The target is the extracellular globin of Ridgeia piscesae.

Target sequence: MQLFITVLACVLAAANAESSVCCSYGDSRVVMAQWDAVFTASNGGKVTTGYALFSRLFELAPGAKDLFSRVNVGDMRSPQFSAQMVRVMTGLDLALNALADQPLLESLTGHMAAQHAARPGVTVDGFRMMEQSIMEIMPQLIDNFNPDAWSNCLHGVIDGISNGLS

Starting antibody Fv, with each chain numbered sequentially: VH: EVKLVESGGGLVKPGGSLKLSCAASGFDVDFFDLSWVRQTADKRLEWVASIDDDDSASYSGSVKGRFTISRDIARNILYLQMSSLRSEDTAMYYCARQAFVLNQFDYWGQGTLVTVSA VL: DVVVTQTPLSLPVSLGDQASISCRSSQSVVDENGRNLLEWYLQKPGQSPKLLIYKASTRYSGVPDRFSGSGSGTDFTLKISRVEAEDLGVYYCFQSGHSPPTFGGGTKLEIK

Predicted structure:
């Protein structure tokens, strides 16, 4: 009964393109597999993907650059900014590997939300722009990209990490 | 907003020179591969030149040795220096940005017209 | 140079019709990773070209789902399931699997 209701709600949310936490087990397995291919790519895959994500984020939200002044955002090829890109990719990996375990995912994203809530200038809109950047970059990197699975699962992760922000 | 604006086109005699500029905003020109693509009056498109993010340049056979692609990172401008111009170089010249992972042209300027006639 | 041939050169349609445009490359455009390095661009009247499809079948961000790309190797197709007025213009396919990268000759989609 509850499983049937949950599955139906996720299908309806996906059909409206307004997903909140409708990440089915099947969707989670697709996203985890596709993400693993990107995240485990040898040599600079994390830096290369991170660069693409942040470059697009800064096109969508130019003011977001101010949040990264201490990691040398003025030179996105610098070791300091490369390290920031790896930290973000590792954080995303932690969340995406928990997609099939809802209590674990909620605990991980809640912890990330608390960390971000302590940083001035981090906003819900900034995370929504990062979500859009991910949805635009992943299809370039992933063969047979599944946009519905990614939309269904990623939105819930971003909502969880941005919970409690302005 | 990502934006590309070309300038420097005009009328020039065969054998002459022009320098085209492409002013970029909303992104840094040293982070992306950039290209010039031209469109002749019959609406055909031809790739002209590319410069990658480490300043390696490549050229179509039709312009190699006559055109030079370059950029000014401080001013965020892409250039195309054209020399020994011919009538077949008459075209609308577009500046285009290549996407980070693959070579697709995700942003284009509005173009600048170059006319080479006696 | 790799020759990219588009057919038809002109495609008159009524609004709401399905449209299909063919692109053939003289050589395979598959890279060493199995990716089809073929793109579709639309140039509306008075505008610069805009990206529609890359990797033969992946829609660019913001492109409506009535556009679909298919094919592999040397033979590719762009389909528009229901043509709208905003879809009119010239469609180009483009290969970047071989240097120099090359465009097809274009297909003009216009009202009957």
């Amino acid at each position: 009964m509850q499983l049937f209701i949950t599955v139906l709600a996720c299908v309806l949310a996906a059909a409206n393109a307004e997903s909140s936490v409708c990440c089915s087990y099947g969707d989670s397995r697709v996203v985890m597999a596709q993400w693993d291919a990107v995240f485990t790519a040898s040599n600079g895959g994390k830096v290369t993907t991170g660069y693409a994500l942040f470059s697009r984020l800064f096109e969508l939200a130019p003011g977001a650059k101010d949040l990264f002044s201490r990691v040398n955002v003025g030179d996105m090829r610098s070791p300091q900014f490369s390290a920031q890109m790896v930290r973000v990719m590792t954080g995303l990996d932690l969340a995406l590997n928990a997609l099939a375990d809802q209590p674990l995912l909620e605990s991980l994203t809640g912890h990330m939300a608390a960390q971000h809530a302590a940083r001035p200038g981090v906003t819900v809109d900034g995370f929504r722009m990062m979500e859009q950047s991910i949805m635009e970059i992943m299809p370039q990197l992933i063969d047979n990209f599944n946009p519905d699975a990614w939309s269904n699962c990623l939105h819930g992760v971003i909502d969880g990490i941005s919970n409690g922000l302005s | 907003e990502v934006k590309l604006v070309e300038s420097g086109g005009g009328l020039v005699k065969p054998g002459g020179s022009l320098k085209l500029s492409c002013a970029a905003s909303g992104f840094d020109v040293d982070f992306f591969d950039l290209s010039w693509v031209r469109q002749t009056a019959d609406k055909r498109l031809e790739w002209v030149a590319s410069i990658d993010d480490d300043d390696s340049a490549s050229y179509s056979g039709s312009v190699k040795g006559r055109f030079t692609i370059s950029r000014d990172i401080a001013r965020n401008i892409l250039y195309l220096q054209m020399s020994s111009l011919r009538s077949e170089d008459t075209a609308m010249y577009y500046c285009a940005r290549q996407a980070f992972v693959l070579n697709q042209f995700d942003y284009w300027g509005q173009g600048t017209l170059v006319t080479v006639s006696a | 140079d790799v020759v990219v041939t588009q057919t038809p050169l002109s495609l008159p349609v009524s609004l709401g019709d399905q449209a299909s445009i063919s692109c053939r490359s003289s050589q395979s455009v598959v890279d060493e990773n199995g990716r089809n390095l073929l793109e579709w661009y639309l140039q509306k009247p008075g505008q610069s070209p805009k990206l529609l499809i890359y990797k033969a079948s992946t829609r660019y961000s913001g492109v409506p789902d009535r556009f679909s790309g298919s094919g592999s190797g040397t033979d590719f197709t762009l389909k528009i399931s229901r043509v709208e007025a905003e879809d009119l213009g010239v469609y180009y396919c483009f290969q970047s699997g071989h240097s120099p990268p090359t465009f097809g000759g274009g297909t003009k989609l216009e009202i009957k």

Every structure and binding outcome here comes from a model, and none has been measured.

## Light-chain position 54

Q: Will the target be bound less tightly after light-chain Y54W?

A: Yes, less tightly, according to the prediction. Light-chain Tyr54 is a framework residue, and tryptophan gives it a larger ring system without the hydroxyl. The model cannot place the antibody on the globin with confidence before or after, so no contact explains the decline. The starting design remains the best design so far.

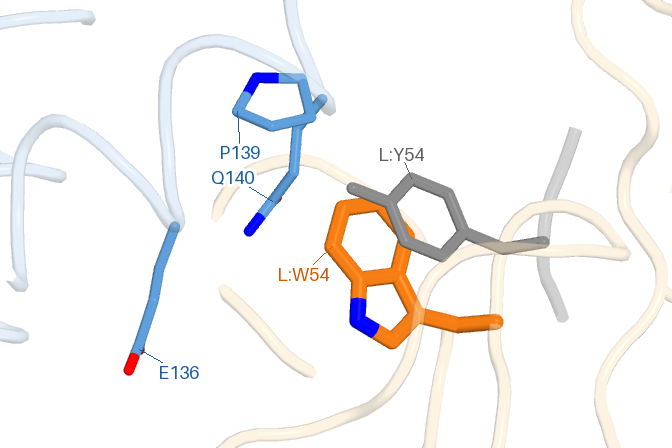
Light-chain Y54W with target Glu136, Pro139 and Gln140; in the close-ups, old side chains are gray, new ones orange and target residues blue. Each close-up shows one of several predicted models, with close polar atoms joined by dashes; a bond that most other predictions lack is treated as absent in the text.

## Heavy-chain positions 31 and 100

Q: Is the variant with heavy-chain F31M and F100P likely to gain or lose affinity?

A: It is predicted to lose affinity. Both substitutions remove an aromatic ring, leaving a flexible methionine in CDR-H1 and a backbone-constraining proline in CDR-H3. The binding pose is still uncertain, and the loss cannot be assigned to either one. Neither is kept.

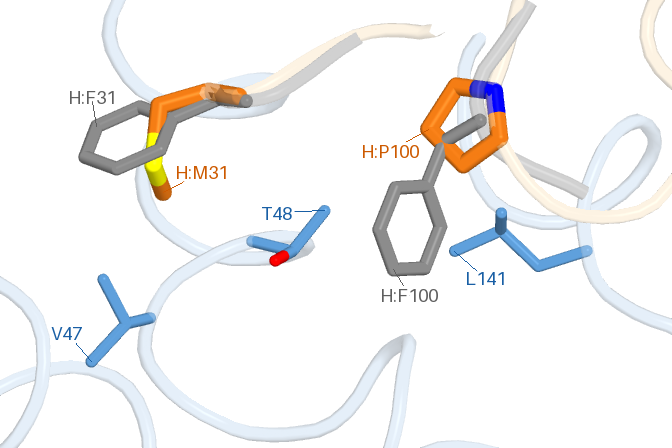
Heavy-chain F31M and F100P with target Val47, Thr48 and Leu141, the old binder overlaid on the new pose.

## Heavy-chain positions 28, 31 and 101

Q: Would heavy-chain D28K, F31Q and V101M be considered affinity-maturing changes?

A: No, together they erode predicted affinity. In CDR-H1, a charge is reversed and a ring gives way to a polar amide. In CDR-H3, branched valine becomes the longer, unbranched methionine. With no reliable pose to show what these side chains meet, the cause is unclear, and the starting design stays.

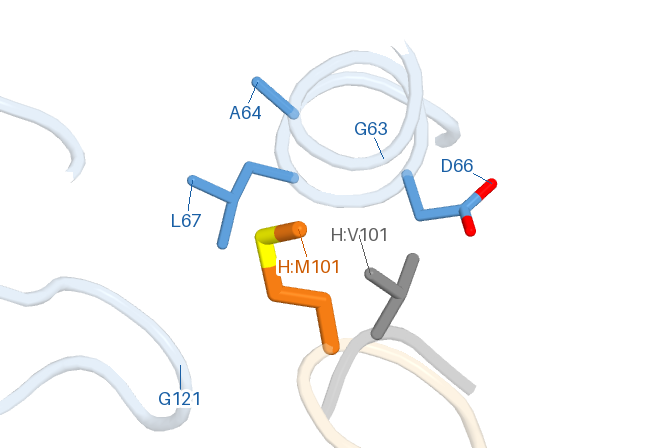
Heavy-chain V101M with target Gly63, Ala64, Asp66, Leu67 and Gly121, the old binder overlaid on the new pose.

## Heavy-chain positions 28 and 31

Q: Up, down or flat: how does the variant with heavy-chain D28Y and F31I affect binding?

A: Down, in the model. CDR-H1 trades a negative charge for an aromatic ring at position 28, and a ring for a branched aliphatic group at 31. The antibody still finds no convincing placement, so there are no contacts to reason from. The pair is dropped.

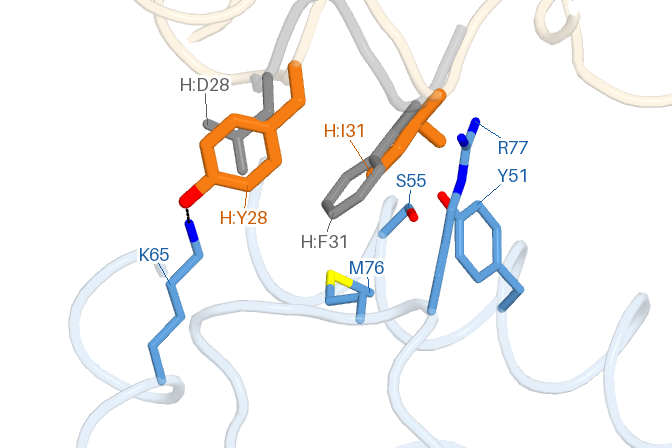
Heavy-chain F31I and D28Y with target Tyr51, Ser55, Lys65, Met76 and Arg77.

## Heavy-chain 97 and 100, light-chain 54

Q: Does the variant with heavy-chain R97H and F100Y plus light-chain Y54R weaken or strengthen the association?

A: It is predicted to weaken it. CDR-H3 loses a dependable positive charge and gains a hydroxyl, while the light-chain framework swaps a ring for a positive charge. The pose remains unresolved and offers no explanation. The starting design is still the best design so far.

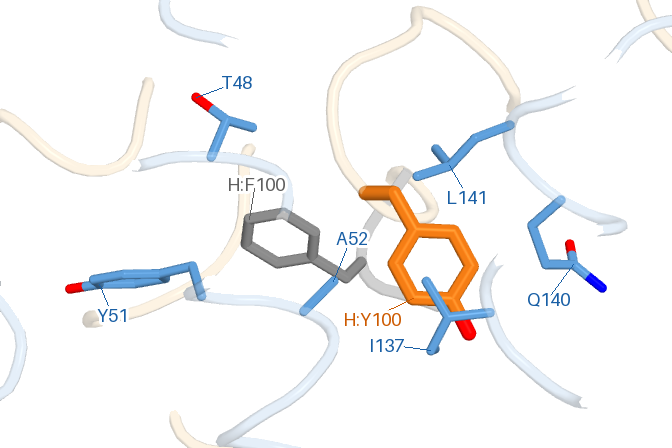
Heavy-chain F100Y with target Thr48, Tyr51, Ala52, Ile137, Gln140 and Leu141.

## Heavy-chain position 101

Q: After heavy-chain V101I, how well does this binder bind?

A: Probably far better than before, the model says. With valine at this CDR-H3 position there is no trustworthy pose. With isoleucine the antibody settles into place, and heavy-chain Ile101 rests against target Ala52, Gln140 and Leu141.

These helical residues come from distant stretches of the target's sequence and together offer a largely nonpolar patch. Isoleucine keeps valine's branching and adds a single carbon, which plausibly provides the reach to fill that patch. This variant becomes the best design so far.

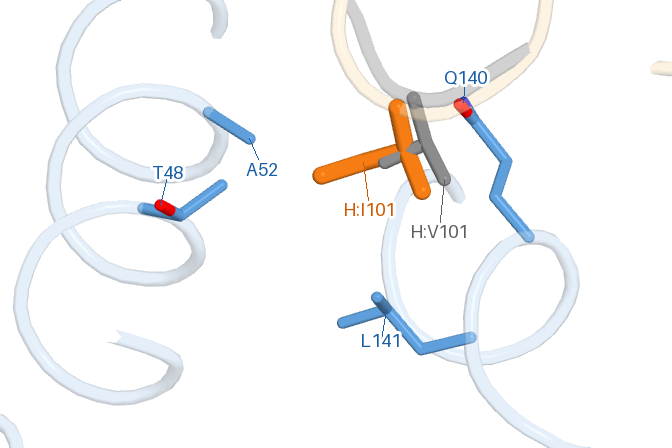
Heavy-chain V101I with target Thr48, Ala52, Gln140 and Leu141.

## Heavy-chain 97, light-chain 61

Q: Will the target be bound less tightly after heavy-chain R97G and light-chain S61G?

A: Yes, far less tightly, by prediction. Beforehand, heavy-chain Arg97 in CDR-H3 forms a salt bridge with target Glu59, and light-chain Ser61 in CDR-L2 lies against target Glu136 and hydrogen-bonds to it. Afterwards the model can no longer place the antibody reliably.

Glycine has no side chain to offer either glutamate, and it may also loosen the loops. Losing these polar anchors is a likely cause, though their shares cannot be separated. Arginine and serine stay.

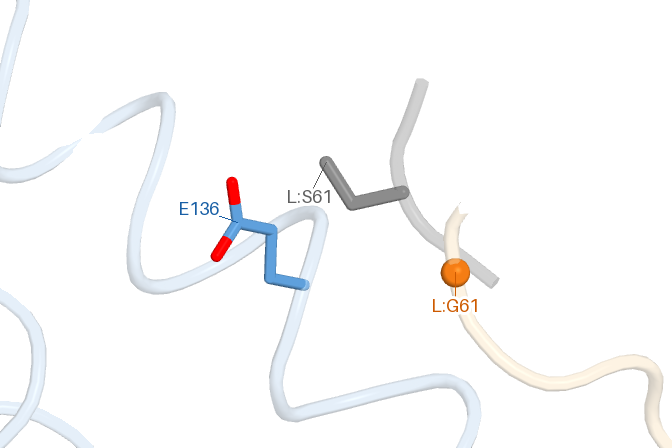
Light-chain S61G with target Glu136.

## Heavy-chain positions 29 and 104

Q: Is the variant with heavy-chain V29F and Q104M likely to gain or lose affinity?

A: It is predicted to gain affinity. In CDR-H3, heavy-chain Gln104 only grazes target Gln140, whereas methionine packs against it, perhaps because a flexible, nonpolar side chain lies well along the glutamine's carbons.

Position 29 in CDR-H1 has no consistent contact with the target as valine or phenylalanine. Its neighbors gain some, however: heavy-chain Phe27 now meets target Glu59, and heavy-chain Asp28 forms a salt bridge with target Lys65. Phe29 may be shaping the loop from behind, but neither substitution is tested alone. Both join the best design so far.

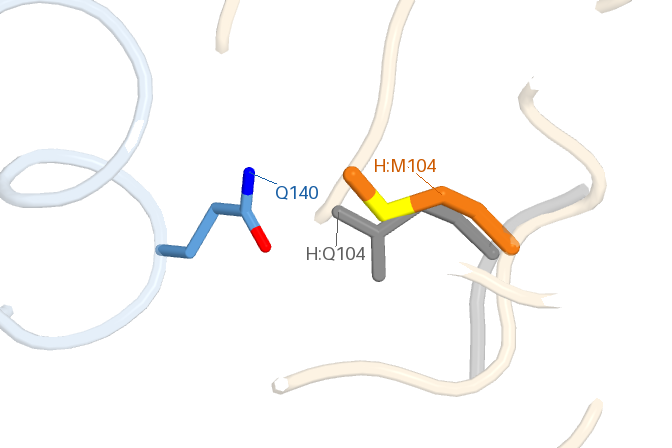
Heavy-chain Q104M with target Gln140.

## Heavy-chain position 31

Q: Would heavy-chain F31M be considered an affinity-maturing change?

A: No, predicted affinity stays about flat. Heavy-chain Phe31 in CDR-H1 leans on Met76 and Arg77 in a target loop. Methionine keeps Arg77 but exchanges Met76 for the helical Tyr51, and heavy-chain Phe100 picks up target Thr48. This looks like an even trade, suggesting that the site takes a nonpolar side chain without needing a ring. The substitution is not adopted here.

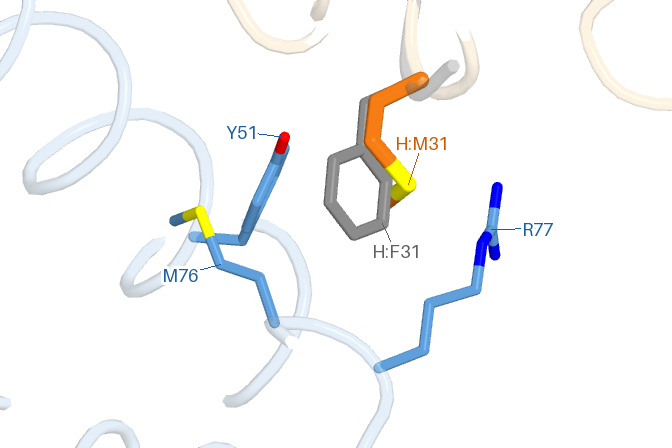
Heavy-chain F31M with target Tyr51, Met76 and Arg77.

## Heavy-chain positions 28, 97 and 101

Q: Up, down or flat: how does the variant with heavy-chain D28N, R97K and I101Q affect binding?

A: Sharply down, in the prediction, and the pose becomes uncertain again. Asparagine lacks the charge that paired heavy-chain Asp28 with target Lys65. Lysine keeps the charge of heavy-chain Arg97, but is shorter and lacks the forked tip suited to a carboxylate like target Glu59. Glutamine brings a polar amide to where heavy-chain Ile101 met target Ala52, Gln140 and Leu141. Any of these could contribute, and none is kept.

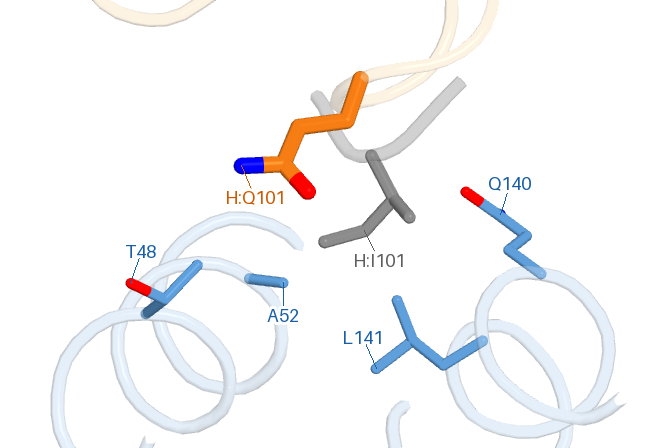
Heavy-chain I101Q with target Thr48, Ala52, Gln140 and Leu141.

## Heavy-chain position 100

Q: Does heavy-chain F100I weaken or strengthen the association with the target?

A: Neither, as far as the model can tell. Heavy-chain Phe100 in CDR-H3 covers target Tyr51 and Ala52, while the smaller isoleucine reaches only Ala52. The ring's contact with Tyr51 therefore seems dispensable. The best design so far keeps its phenylalanine.

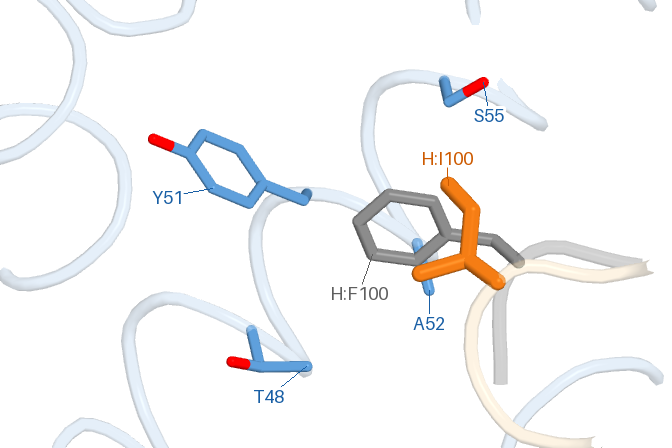
Heavy-chain F100I with target Thr48, Tyr51, Ala52 and Ser55.

## Heavy-chain 100 and 102, light-chain 61

Q: After heavy-chain F100W and L102I plus light-chain S61T, how well does this binder bind?

A: Probably less well than before, by the model's estimate. In CDR-H3, heavy-chain Trp100 adds target Thr48 to the Tyr51 and Ala52 contacts, and heavy-chain Ile102 touches target Gln140 just as leucine does. Light-chain Thr61 still lies against target Glu136, but serine's hydrogen bond is gone.

Threonine has a hydroxyl too, though its methyl group may turn it the wrong way. That lost bond is one candidate, and a poor fit in CDR-H3 is another. The variant is set aside.

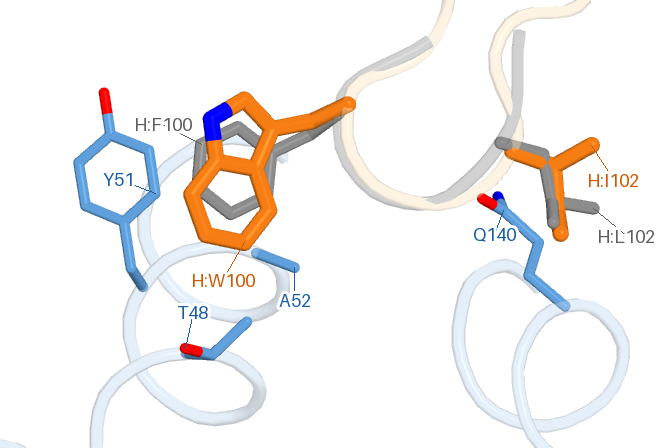
Heavy-chain F100W and L102I with target Thr48, Tyr51, Ala52 and Gln140.

## Heavy-chain positions 27 and 30

Q: Will the target be bound less tightly after heavy-chain F27M and D30T?

A: Yes, the prediction is for looser binding. In CDR-H1, heavy-chain Phe27 sits against target Glu59, which methionine hardly reaches. Position 30 keeps its backbone hydrogen bond to target Arg77 with either side chain.

Other contacts shift too. Heavy-chain Asp28 loses its salt bridge to target Lys65, light-chain Tyr54 leaves target Pro139, and heavy-chain Arg97 comes close to the like-charged target Arg56. This suggests that the whole antibody sits less comfortably. Neither substitution is carried forward.

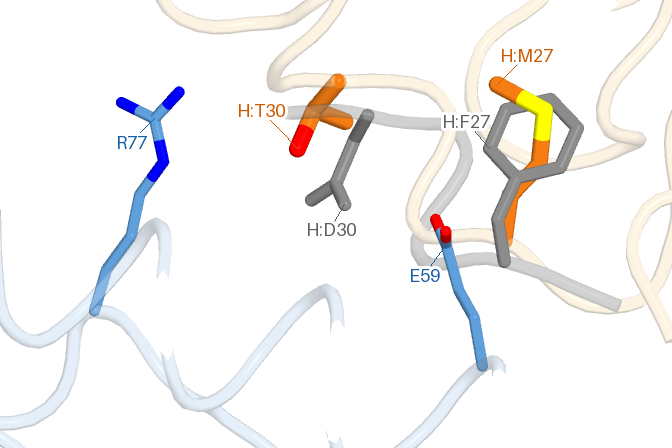
Heavy-chain D30T and F27M with target Glu59 and Arg77.

## Heavy-chain positions 30 and 32

Q: Is the variant with heavy-chain D30Y and F32Y likely to gain or lose affinity?

A: It is expected to lose affinity. Heavy-chain Phe32 in CDR-H1 only brushes target Ser55 and Glu59, while tyrosine makes a hydrogen bond to Ser55. Heavy-chain Phe100 also gains target Thr48. However, heavy-chain Tyr30 packs against target Arg77 without the backbone hydrogen bond that Asp30 makes.

The new contacts may not repay the loss of that bond and of a negative charge near the arginine. Both variants that replace Asp30 fare worse, although each carries a second substitution. The best design so far is unchanged.

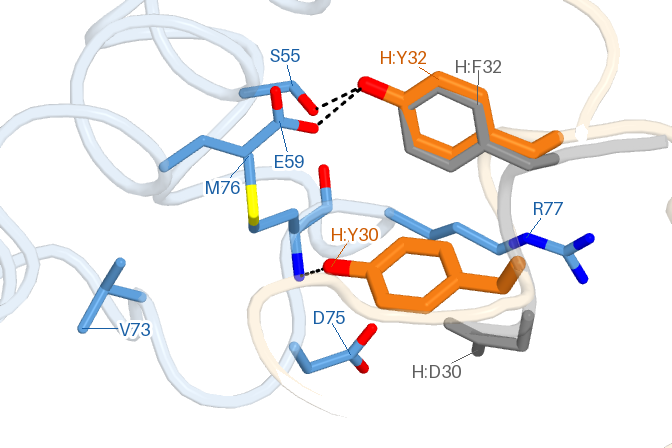
Heavy-chain D30Y and F32Y with target Ser55, Glu59, Val73, Asp75, Met76 and Arg77.

## Heavy-chain 31 and 100, light-chain 33

Q: Would heavy-chain F31M and F100I plus light-chain N33K be considered affinity-maturing changes?

A: Yes, together they mature predicted affinity. Heavy-chain Met31 now adds target Tyr51 while holding both Met76 and Arg77. Heavy-chain Ile100 gives up Tyr51 and keeps Ala52, and heavy-chain Phe32 settles against target Ser55. In CDR-L1, light-chain position 33 only skims target Asp143, whether as asparagine or lysine.

Each heavy-chain substitution is neutral alone. They may cooperate, with the smaller Ile100 making room for Met31. Lysine could also add a loose attraction to Asp143, although no salt bridge appears. The credit belongs to the set, which becomes the best design so far.

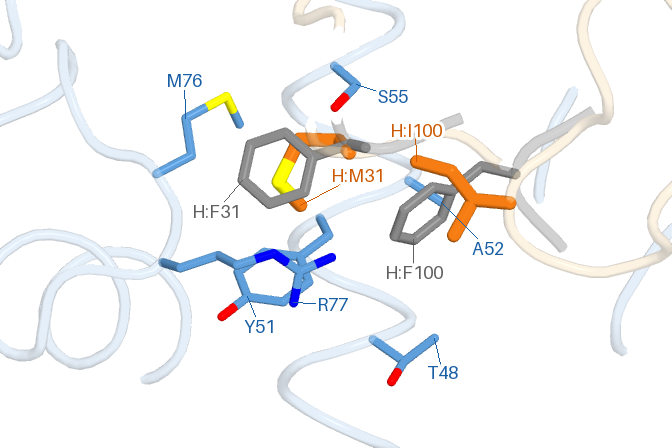
Heavy-chain F31M and F100I with target Thr48, Tyr51, Ala52, Ser55, Met76 and Arg77.

## Light-chain position 58

Q: Up, down or flat: how does light-chain T58V affect binding?

A: About flat, as modelled. Light-chain Thr58 in CDR-L2 makes only glancing contact with target Pro139, and so does the similarly shaped valine. Swapping a hydroxyl for a methyl apparently matters little at this edge of the interface. Threonine stays.

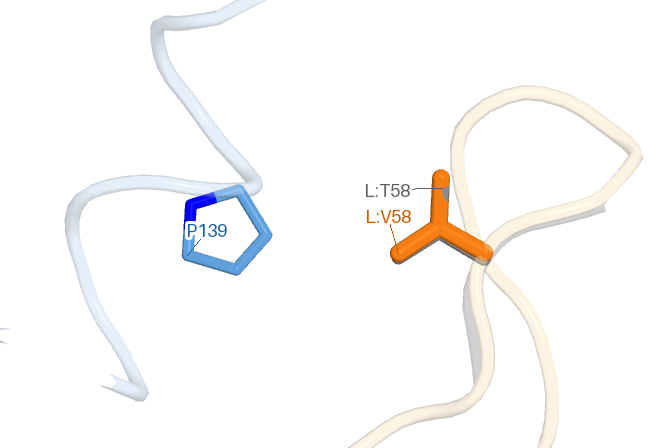
Light-chain T58V with target Pro139.

## The resulting design

The best design overall carries heavy-chain V29F, F31M, F100I, V101I and Q104M, plus light-chain N33K. It is predicted to bind far better than the start, with a confidently modelled interface.

Final sequence: VH: EVKLVESGGGLVKPGGSLKLSCAASGFDFDMFDLSWVRQTADKRLEWVASIDDDDSASYSGSVKGRFTISRDIARNILYLQMSSLRSEDTAMYYCARQAIILNMFDYWGQGTLVTVSA VL: DVVVTQTPLSLPVSLGDQASISCRSSQSVVDEKGRNLLEWYLQKPGQSPKLLIYKASTRYSGVPDRFSGSGSGTDFTLKISRVEAEDLGVYYCFQSGHSPPTFGGGTKLEIK

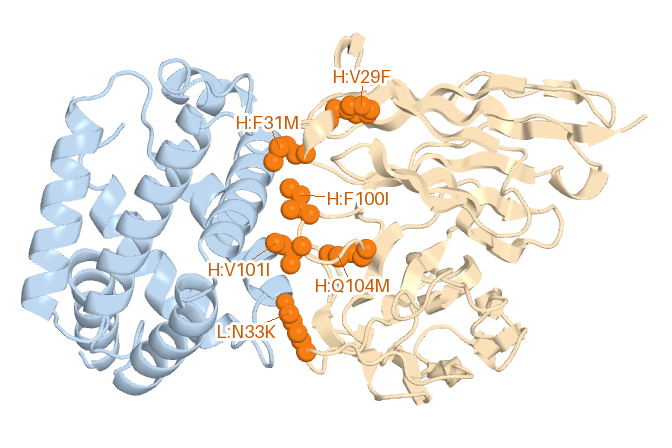
The final complex, with the target pale blue, the binder pale orange and the side chains that differ from the start as orange spheres.

## What this target wants

The predictions favor nonpolar CDR-H3 side chains against the globin's helices. The clearest case is heavy-chain Ile101, which spans target Ala52, Gln140 and Leu141 and does far better than valine. Beside it, heavy-chain Ile100 covers Ala52, while Leu102 and Met104 lie against Gln140. In CDR-H1, heavy-chain Met31 links target Tyr51, Met76 and Arg77, and the rings of Phe27 and Phe32 meet target Glu59 and Ser55.

Around this packing, the model favors matched charges: heavy-chain Arg97 with target Glu59, heavy-chain Asp28 with Lys65, and heavy-chain Asp53 with Arg77. Hydrogen bonds join heavy-chain Tyr107 to target Arg56, light-chain Ser61 to Glu136, and light-chain Lys55 to the backbone of Pro139 and Ile142. Light-chain Tyr54 supplies a ring against target Pro139 and Gln140.

The predictions argue against disturbing the Asp28 and Arg97 salt bridges or the Ser61 hydrogen bond, making position 101 polar, or replacing Phe27 or Asp30, though this evidence comes from combined substitutions. Larger aromatics at heavy-chain 30 and 100 show no benefit in the variants tried, even when they add contacts. Heavy-chain 31 and 100 tolerate slimmer nonpolar side chains, and light-chain 58 accepts threonine or valine.